Editing a minibinder against ATP synthase subunit epsilon

The starting design is a 70-residue minibinder that lays its second and third helices, and the loop between them, against strands and loops of its target, the epsilon subunit of F0F1 ATP synthase from Holospora. All structures here are models, and every effect on binding comes from calculation, not experiment.

Target sequence: MHNHSDERSFRVTLKHINQTVYSGNVFRILVPTSCGCLEISPGHCTLFQVISSGWIEVWAVEEPTSLKFLCSSGVLEVLHDQVTLNAFQLVESHQRQQVEYLLKILNLPHYEH

Starting design: SPRLSLEELEGMSLAEVQERVEKLKREISEVLKSSDPNDPEEIQKEKIKEGDALAKELEDAMKVVRALQQ

This is the structural model for those sequences.
């Protein structure tokens, strides 16, 4: 196996207030912070990171294209090749109505997704 | 507990700010654990506002810790 499917990946769990919205093996995750986007990749050291409102992008092992989520503020932890992100609000980009509602609650501009 | 401004945090010792950081991490975790996506909309908005305030102070406190450790 040339290991693209076995290639370095790590477990990501994205939560909206005690509820798992996404869980899976991924090659990388991009998260919004006050200083810009932060990328987490396999082998990342232990980290506690404050997340700002914005877009999360996940390159999941089983998906041909990236998955996108809109979040409010929250926290991200990296420990032992496991990443847990817990946000006070979190919706997947294809959930158009929920995305528009969340943009209004967060007082954020429209997006083109 | 009341939110501290960046100026108030900058007036604290390293040990005090480090303890504050750990307290804020616990508070954010407790707010998240106590929240329910099925709560009434007003309750959810209140939790979002509380979470945003905690996240802002936590980020500020962590910046102060980094500055004091230089």

The binder's second helix meets target Phe48, Val75, Asn86 and Phe88, and its loop lies near target Ile17 and Gln19. Its third helix covers target Phe48 and Val50 and hydrogen-bonds to target Ser34, Ser73 and Tyr101. Each design below edits the running best and is compared with it.

We begin with Lys25Arg+Glu59His. Binder Lys25, in the second helix, rests against target Phe48, while Glu59, in the third, hydrogen-bonds to target Ser34 and touches Val50. The variant is a drop, predicted to bind worse. The model cannot place the binder reliably, so there are no new contacts to read, and neither edit can be blamed alone.

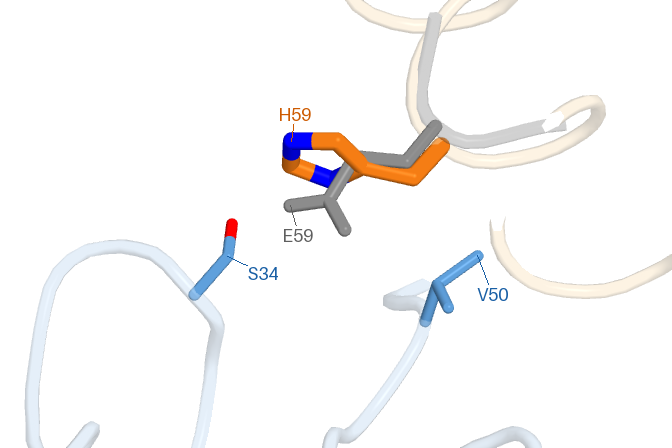
Glu59His beside target Ser34 and Val50, with the old side chain gray, the new one orange and target residues blue. Throughout, dashed lines are the polar contacts of just the one model drawn; the text counts only contacts that most of the models share.

Glu41Pro replaces a third-helix residue that leans on target Tyr101 and hydrogen-bonds to it. The predicted effect on binding is a probable wash. Proline only grazes the tyrosine and cannot form that bond, which suggests the bond contributes little.

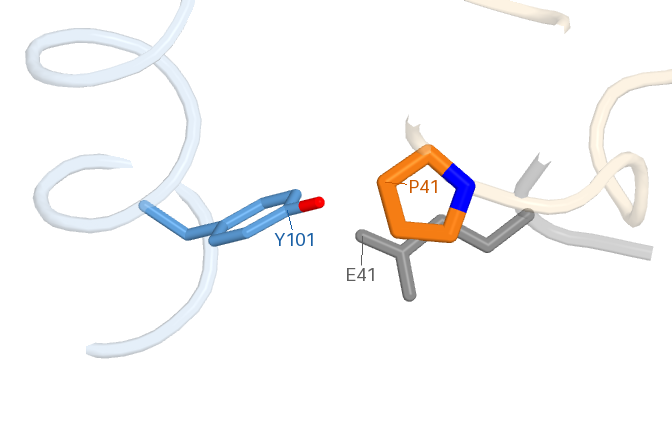
Glu41Pro with target Tyr101.

Ile28Val shortens a second-helix side chain lying against target Val75 and Phe88. It would seem that the edit leaves predicted affinity higher, and this design becomes the running best. Valine keeps the Val75 contact here, though its contacts with the two residues vary in later models. It remains nonpolar and branched, and may simply fit the space more comfortably.

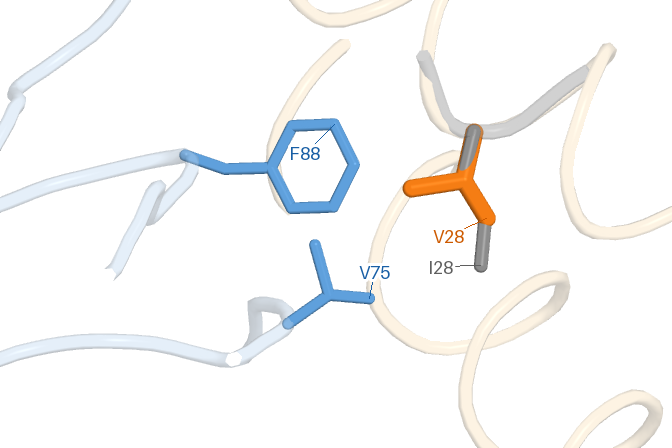
Ile28Val with target Val75 and Phe88.

Glu59Asp shortens the binder acid that bonds to target Ser34 and touches Val50. Carrying it, the binder is predicted to bind far better than the running best, so the edit joins Ile28Val. Aspartate keeps both contacts, while binder Lys63 gains a hydrogen bond to target Ser34 and binder Leu32 reaches target Ile17. The shorter, less flexible side chain may let the binder settle closer while preserving the bond.

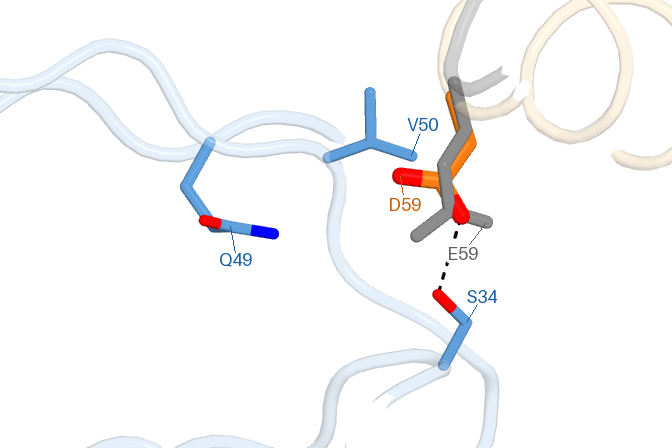
Glu59Asp with target Ser34, Gln49 and Val50.

Ile48Ala trims a third-helix residue that sits against target Gln89. The computed outcome for engagement of the target is no change, and isoleucine stays. Alanine makes no lasting contact, so this meeting of a nonpolar side chain with a polar one appears dispensable.

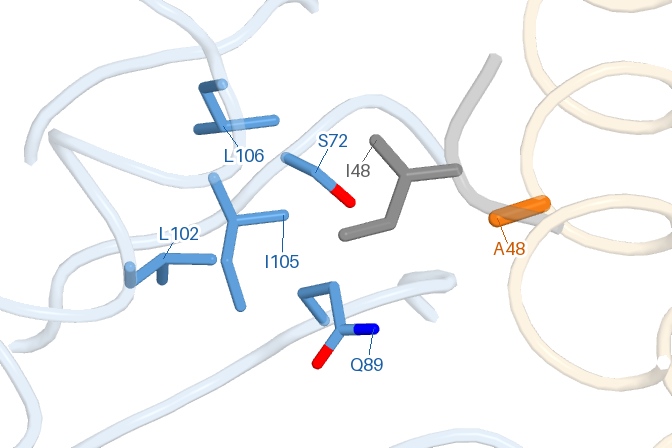
Ile48Ala with nearby target residues, including Gln89, Leu102 and Ile105.

Lys25Ala+Lys45Ser shortens two binder lysines, the first lying against target Phe48 and the second brushing target Tyr101 and Ile105. The variant is another drop, predicted to bind far worse. Ala25 scarcely reaches Phe48, Ser45 has no stable partner, and binder Glu41 loses its bond to target Tyr101. New contacts from binder Val28 to target Phe88 and binder Leu32 to target Ala87 do not compensate. Uncovering Phe48 is a plausible cost, but the pair cannot establish that.

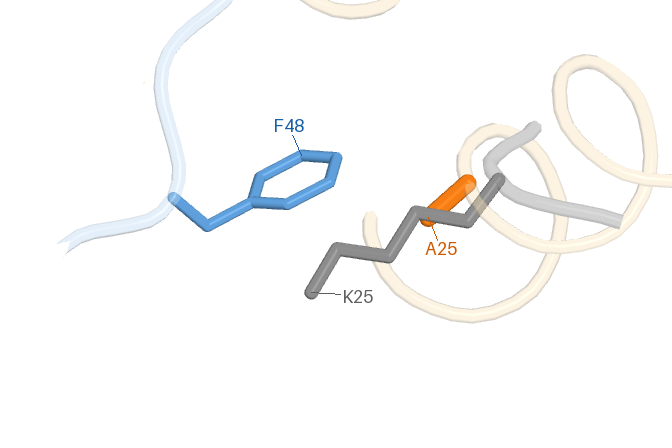
Lys25Ala with target Phe48.

Val28Ser puts a hydroxyl where the binder's valine now lightly touches target Val75 and Phe88. The prediction is a probable impairment, and a large one. Serine holds no steady contact, and binder Leu32 and Pro37 both leave target Ile17, although binder Gln44 gains a bond to target Gln89. A small polar group probably suits this greasy patch poorly, and even light nonpolar contact may help seat the helix.

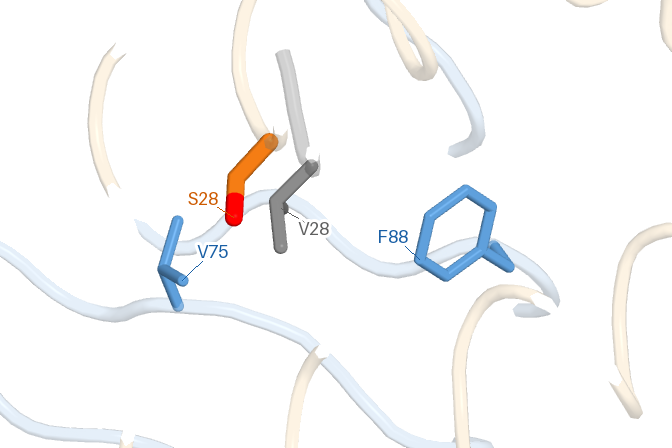
Val28Ser with target Val75 and Phe88.

Lys25Met swaps the binder lysine against target Phe48 for an uncharged side chain of similar length. It would seem that this leaves predicted affinity much lower. Methionine still lies against Phe48, so the contacts do not explain the loss. Lysine's charged tip may matter, since covering the ring is apparently insufficient.

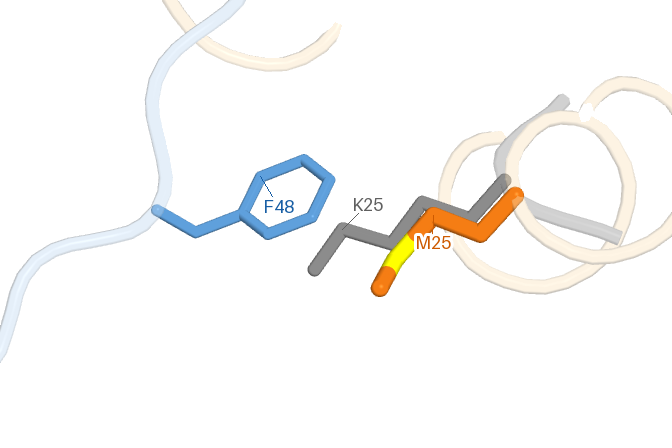
Lys25Met with target Phe48.

Lys45Leu changes the third-helix lysine that skims target Tyr101 and Ile105. With it, the binder is expected to bind much like the running best, and the edit is not kept. Leucine makes firmer contact with Ile105, a sensible nonpolar pairing, but this part of the interface seems to offer little reward.

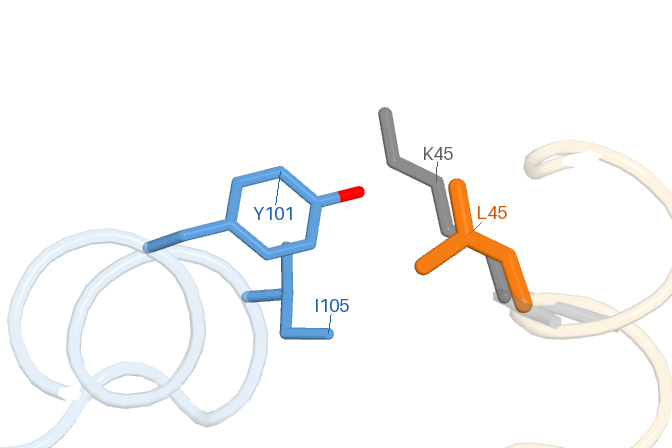
Lys45Leu with target Tyr101 and Ile105.

Leu32Lys introduces charge at a second-helix position touching target Ile17, Asn86 and Phe88. The modelled outcome for engagement of the target is a loss. Lysine retains Asn86 and Phe88 but gives up Ile17, as does binder Pro37. A charged group is probably a poor substitute for leucine between these largely nonpolar neighbours.

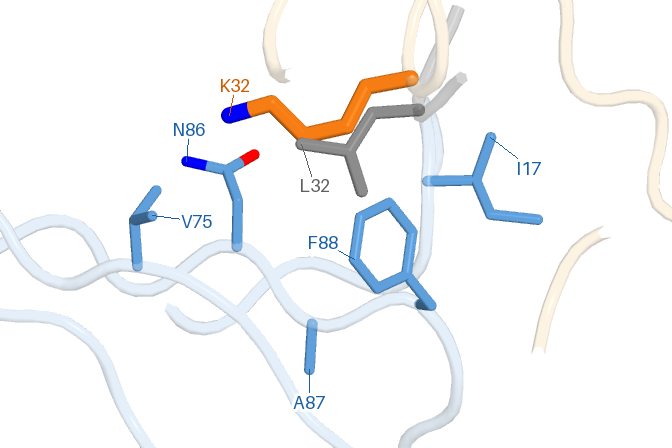
Leu32Lys with surrounding target residues, including Ile17, Asn86 and Phe88.

Leu58Val shortens a third-helix residue spanning target Phe48 and Val50. This variant is predicted to bind worse and is dropped. Valine reaches only Val50, and the interface shifts: binder Met62 leaves target Phe48, Asp59 leaves target Val50 and Leu32 leaves target Ile17. Binder Lys25 gains a bond to the backbone of target Phe48, and binder Val28 and Leu32 settle on target Val75, without making up the difference. Leucine's reach is likely needed to bridge the patch.

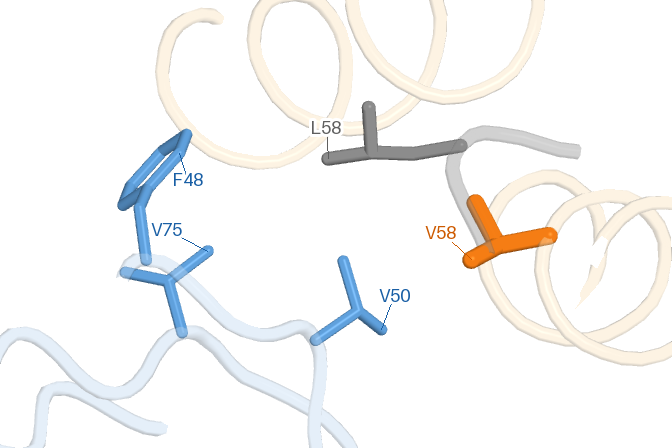
Leu58Val with target Phe48, Val50 and Val75.

Lys25Glu+Gln44Asp places acids where binder Lys25 meets target Phe48 and third-helix Gln44 just reaches target Gln89. The calculation points to a probable impairment. Both new residues keep those contacts, and binder Ile43 gains target Gln89, Gln98 and Tyr101, but binder Pro37 loses target Ile17 and binder Glu41 loses its Tyr101 bond. The result fits a preference for lysine at position 25, though either edit could be responsible.

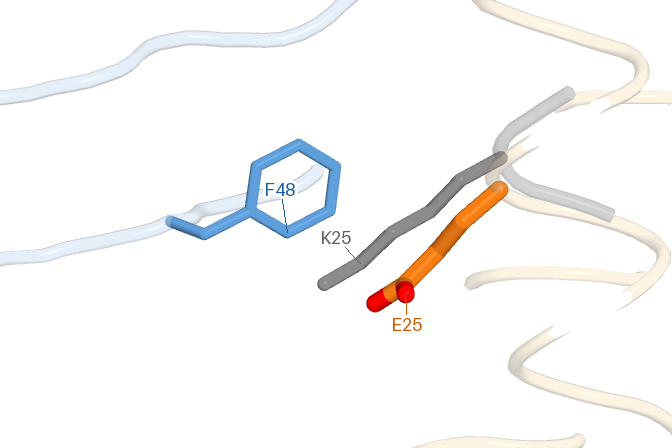
Lys25Glu with target Phe48.

Leu32His+Lys33His alters neighbours in the second helix, the leucine against target Ile17, Asn86 and Phe88 and the lysine at the fringe of target Asn18. It would seem that the pair leaves predicted affinity lower. The histidines keep the same partners, but binder Pro37 comes away from target Ile17. As with lysine, greater polarity at position 32 may be the trouble, although the edits are not separated.

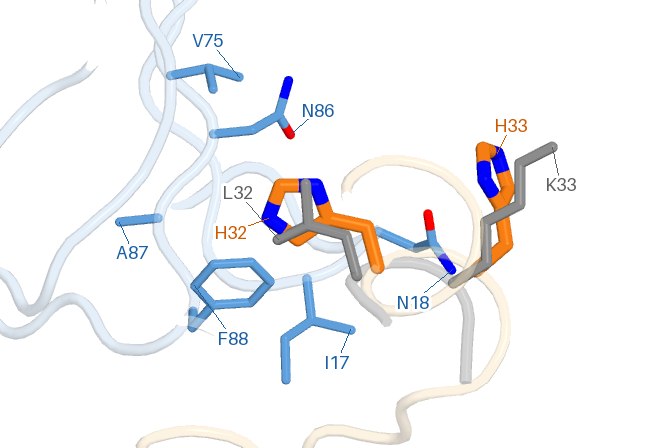
Leu32His+Lys33His with nearby target residues, including Ile17, Asn18, Asn86 and Phe88.

Pro37Val+Asp52Ser changes the loop proline resting on target Ile17 and the third-helix aspartate bonded to target Ser73. Carrying both, the binder is predicted to bind better than the running best, and both go forward. Val37 touches target His16 and Ile17, and its backbone hydrogen-bonds to target Asn18. Binder Asp36 also gains a bond to Asn18, Ser52 keeps the one to Ser73, and binder Glu41 lets go of target Tyr101. Valine has a backbone NH that proline lacks, which could help anchor the loop, but the credit belongs to the pair.

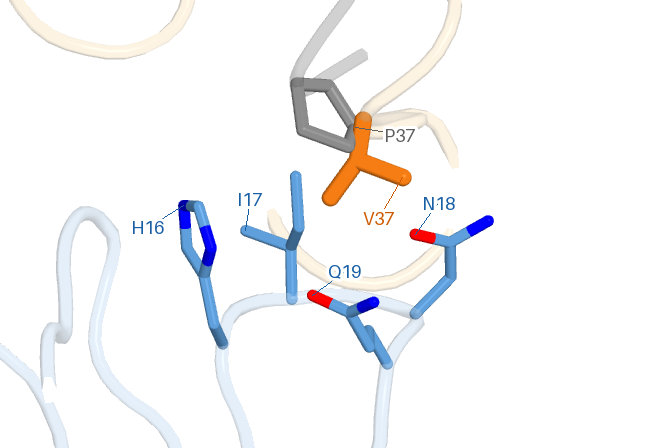
Pro37Val with target His16, Ile17, Asn18 and Gln19.

Val28Asp puts an acid in place of the binder valine, which now lies against target Phe88. The computed outcome for engagement is a large loss. No trustworthy bound arrangement emerges. Burying a charge beside target Val75 and Phe88 is probably costly, in keeping with serine's poor showing here.

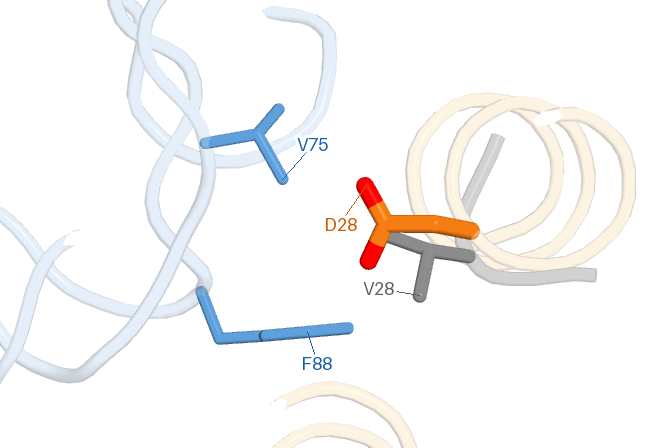
Val28Asp with target Val75 and Phe88.

Ala55Asn enlarges a third-helix residue in slight contact with target Val50 and Ser73. The variant is a drop, with weaker binding predicted. Asparagine meets target Ser73 and Gly74 and bonds to the Gly74 backbone, but binder Asp36 and Val37 both lose their bonds to target Asn18. The added bulk may shift the binder, so that a local gain costs more elsewhere.

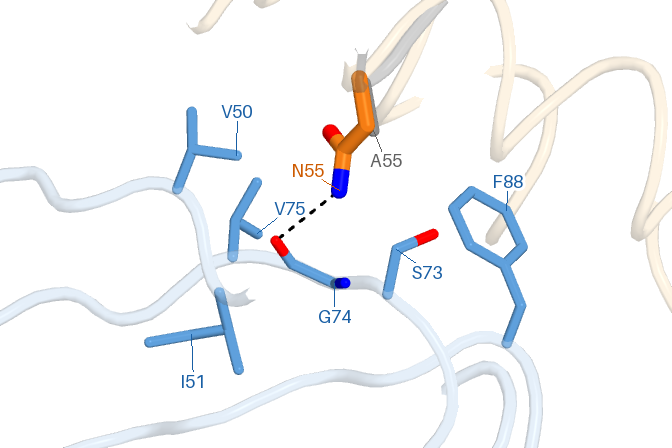
Ala55Asn with surrounding target residues, including Val50, Ser73 and Gly74.

Asp36Glu lengthens the loop acid that lies against target Asn18 and hydrogen-bonds to it. The prediction is a probable impairment. Glutamate merely brushes target Ile17, the Val37 backbone bond to Asn18 disappears, and binder Leu32 loses Ile17. The charge is unchanged, so the extra length likely spoils the loop's fit.

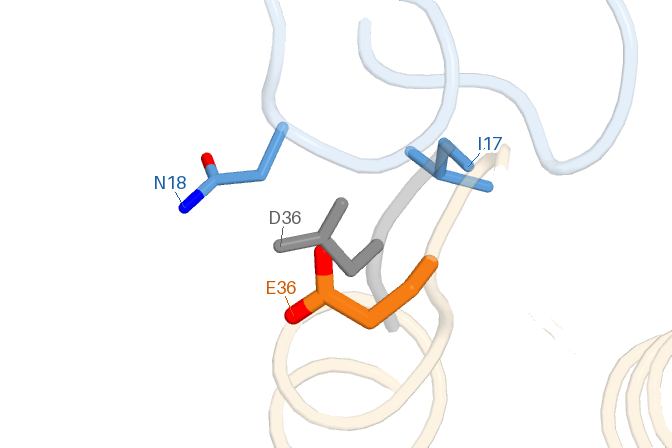
Asp36Glu with target Ile17 and Asn18.

The best design overall carries Ile28Val+Pro37Val+Asp52Ser+Glu59Asp. It is predicted to bind far better than the start, and its interface is modelled with confidence.

Final design: SPRLSLEELEGMSLAEVQERVEKLKREVSEVLKSSDVNDPEEIQKEKIKEGSALAKELDDAMKVVRALQQ

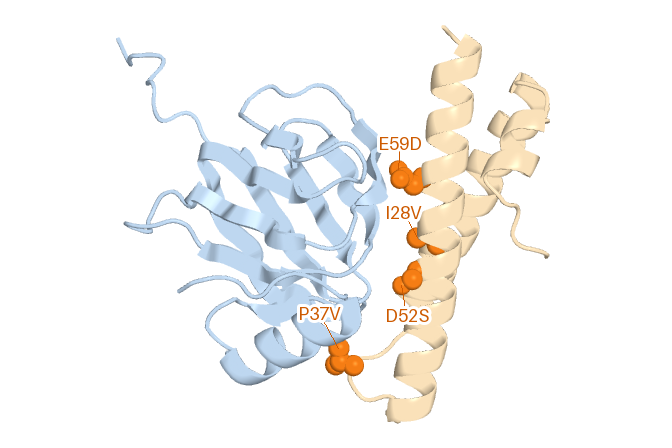
The final complex, with the target pale blue, the binder pale orange and side chains that differ from the start as orange spheres.

For this target, the predictions favor a nonpolar core of well-sized side chains. Binder Val28, Val31 and Leu32 cover target Phe88, with Leu32 extending to Ile17, while binder Leu58 spans target Phe48 and Val50 with Met62 alongside. They also favor keeping binder Lys25 beside target Phe48, for reasons that remain unclear.

Around that core, the predictions favor short polar side chains: binder Asp59, joined by Lys63, at target Ser34, and binder Asp36, joined by the Val37 backbone, at target Asn18. Binder Ser52 maintains the bond to target Ser73, though its benefit was seen only together with Val37. Binder positions 41, 45 and 48 appear tolerant of the edits tried. The changes to avoid are polarity or charge at binder positions 28 and 32, a shorter residue at 58, a bulkier one at 55, and the longer acid at 36 or 59.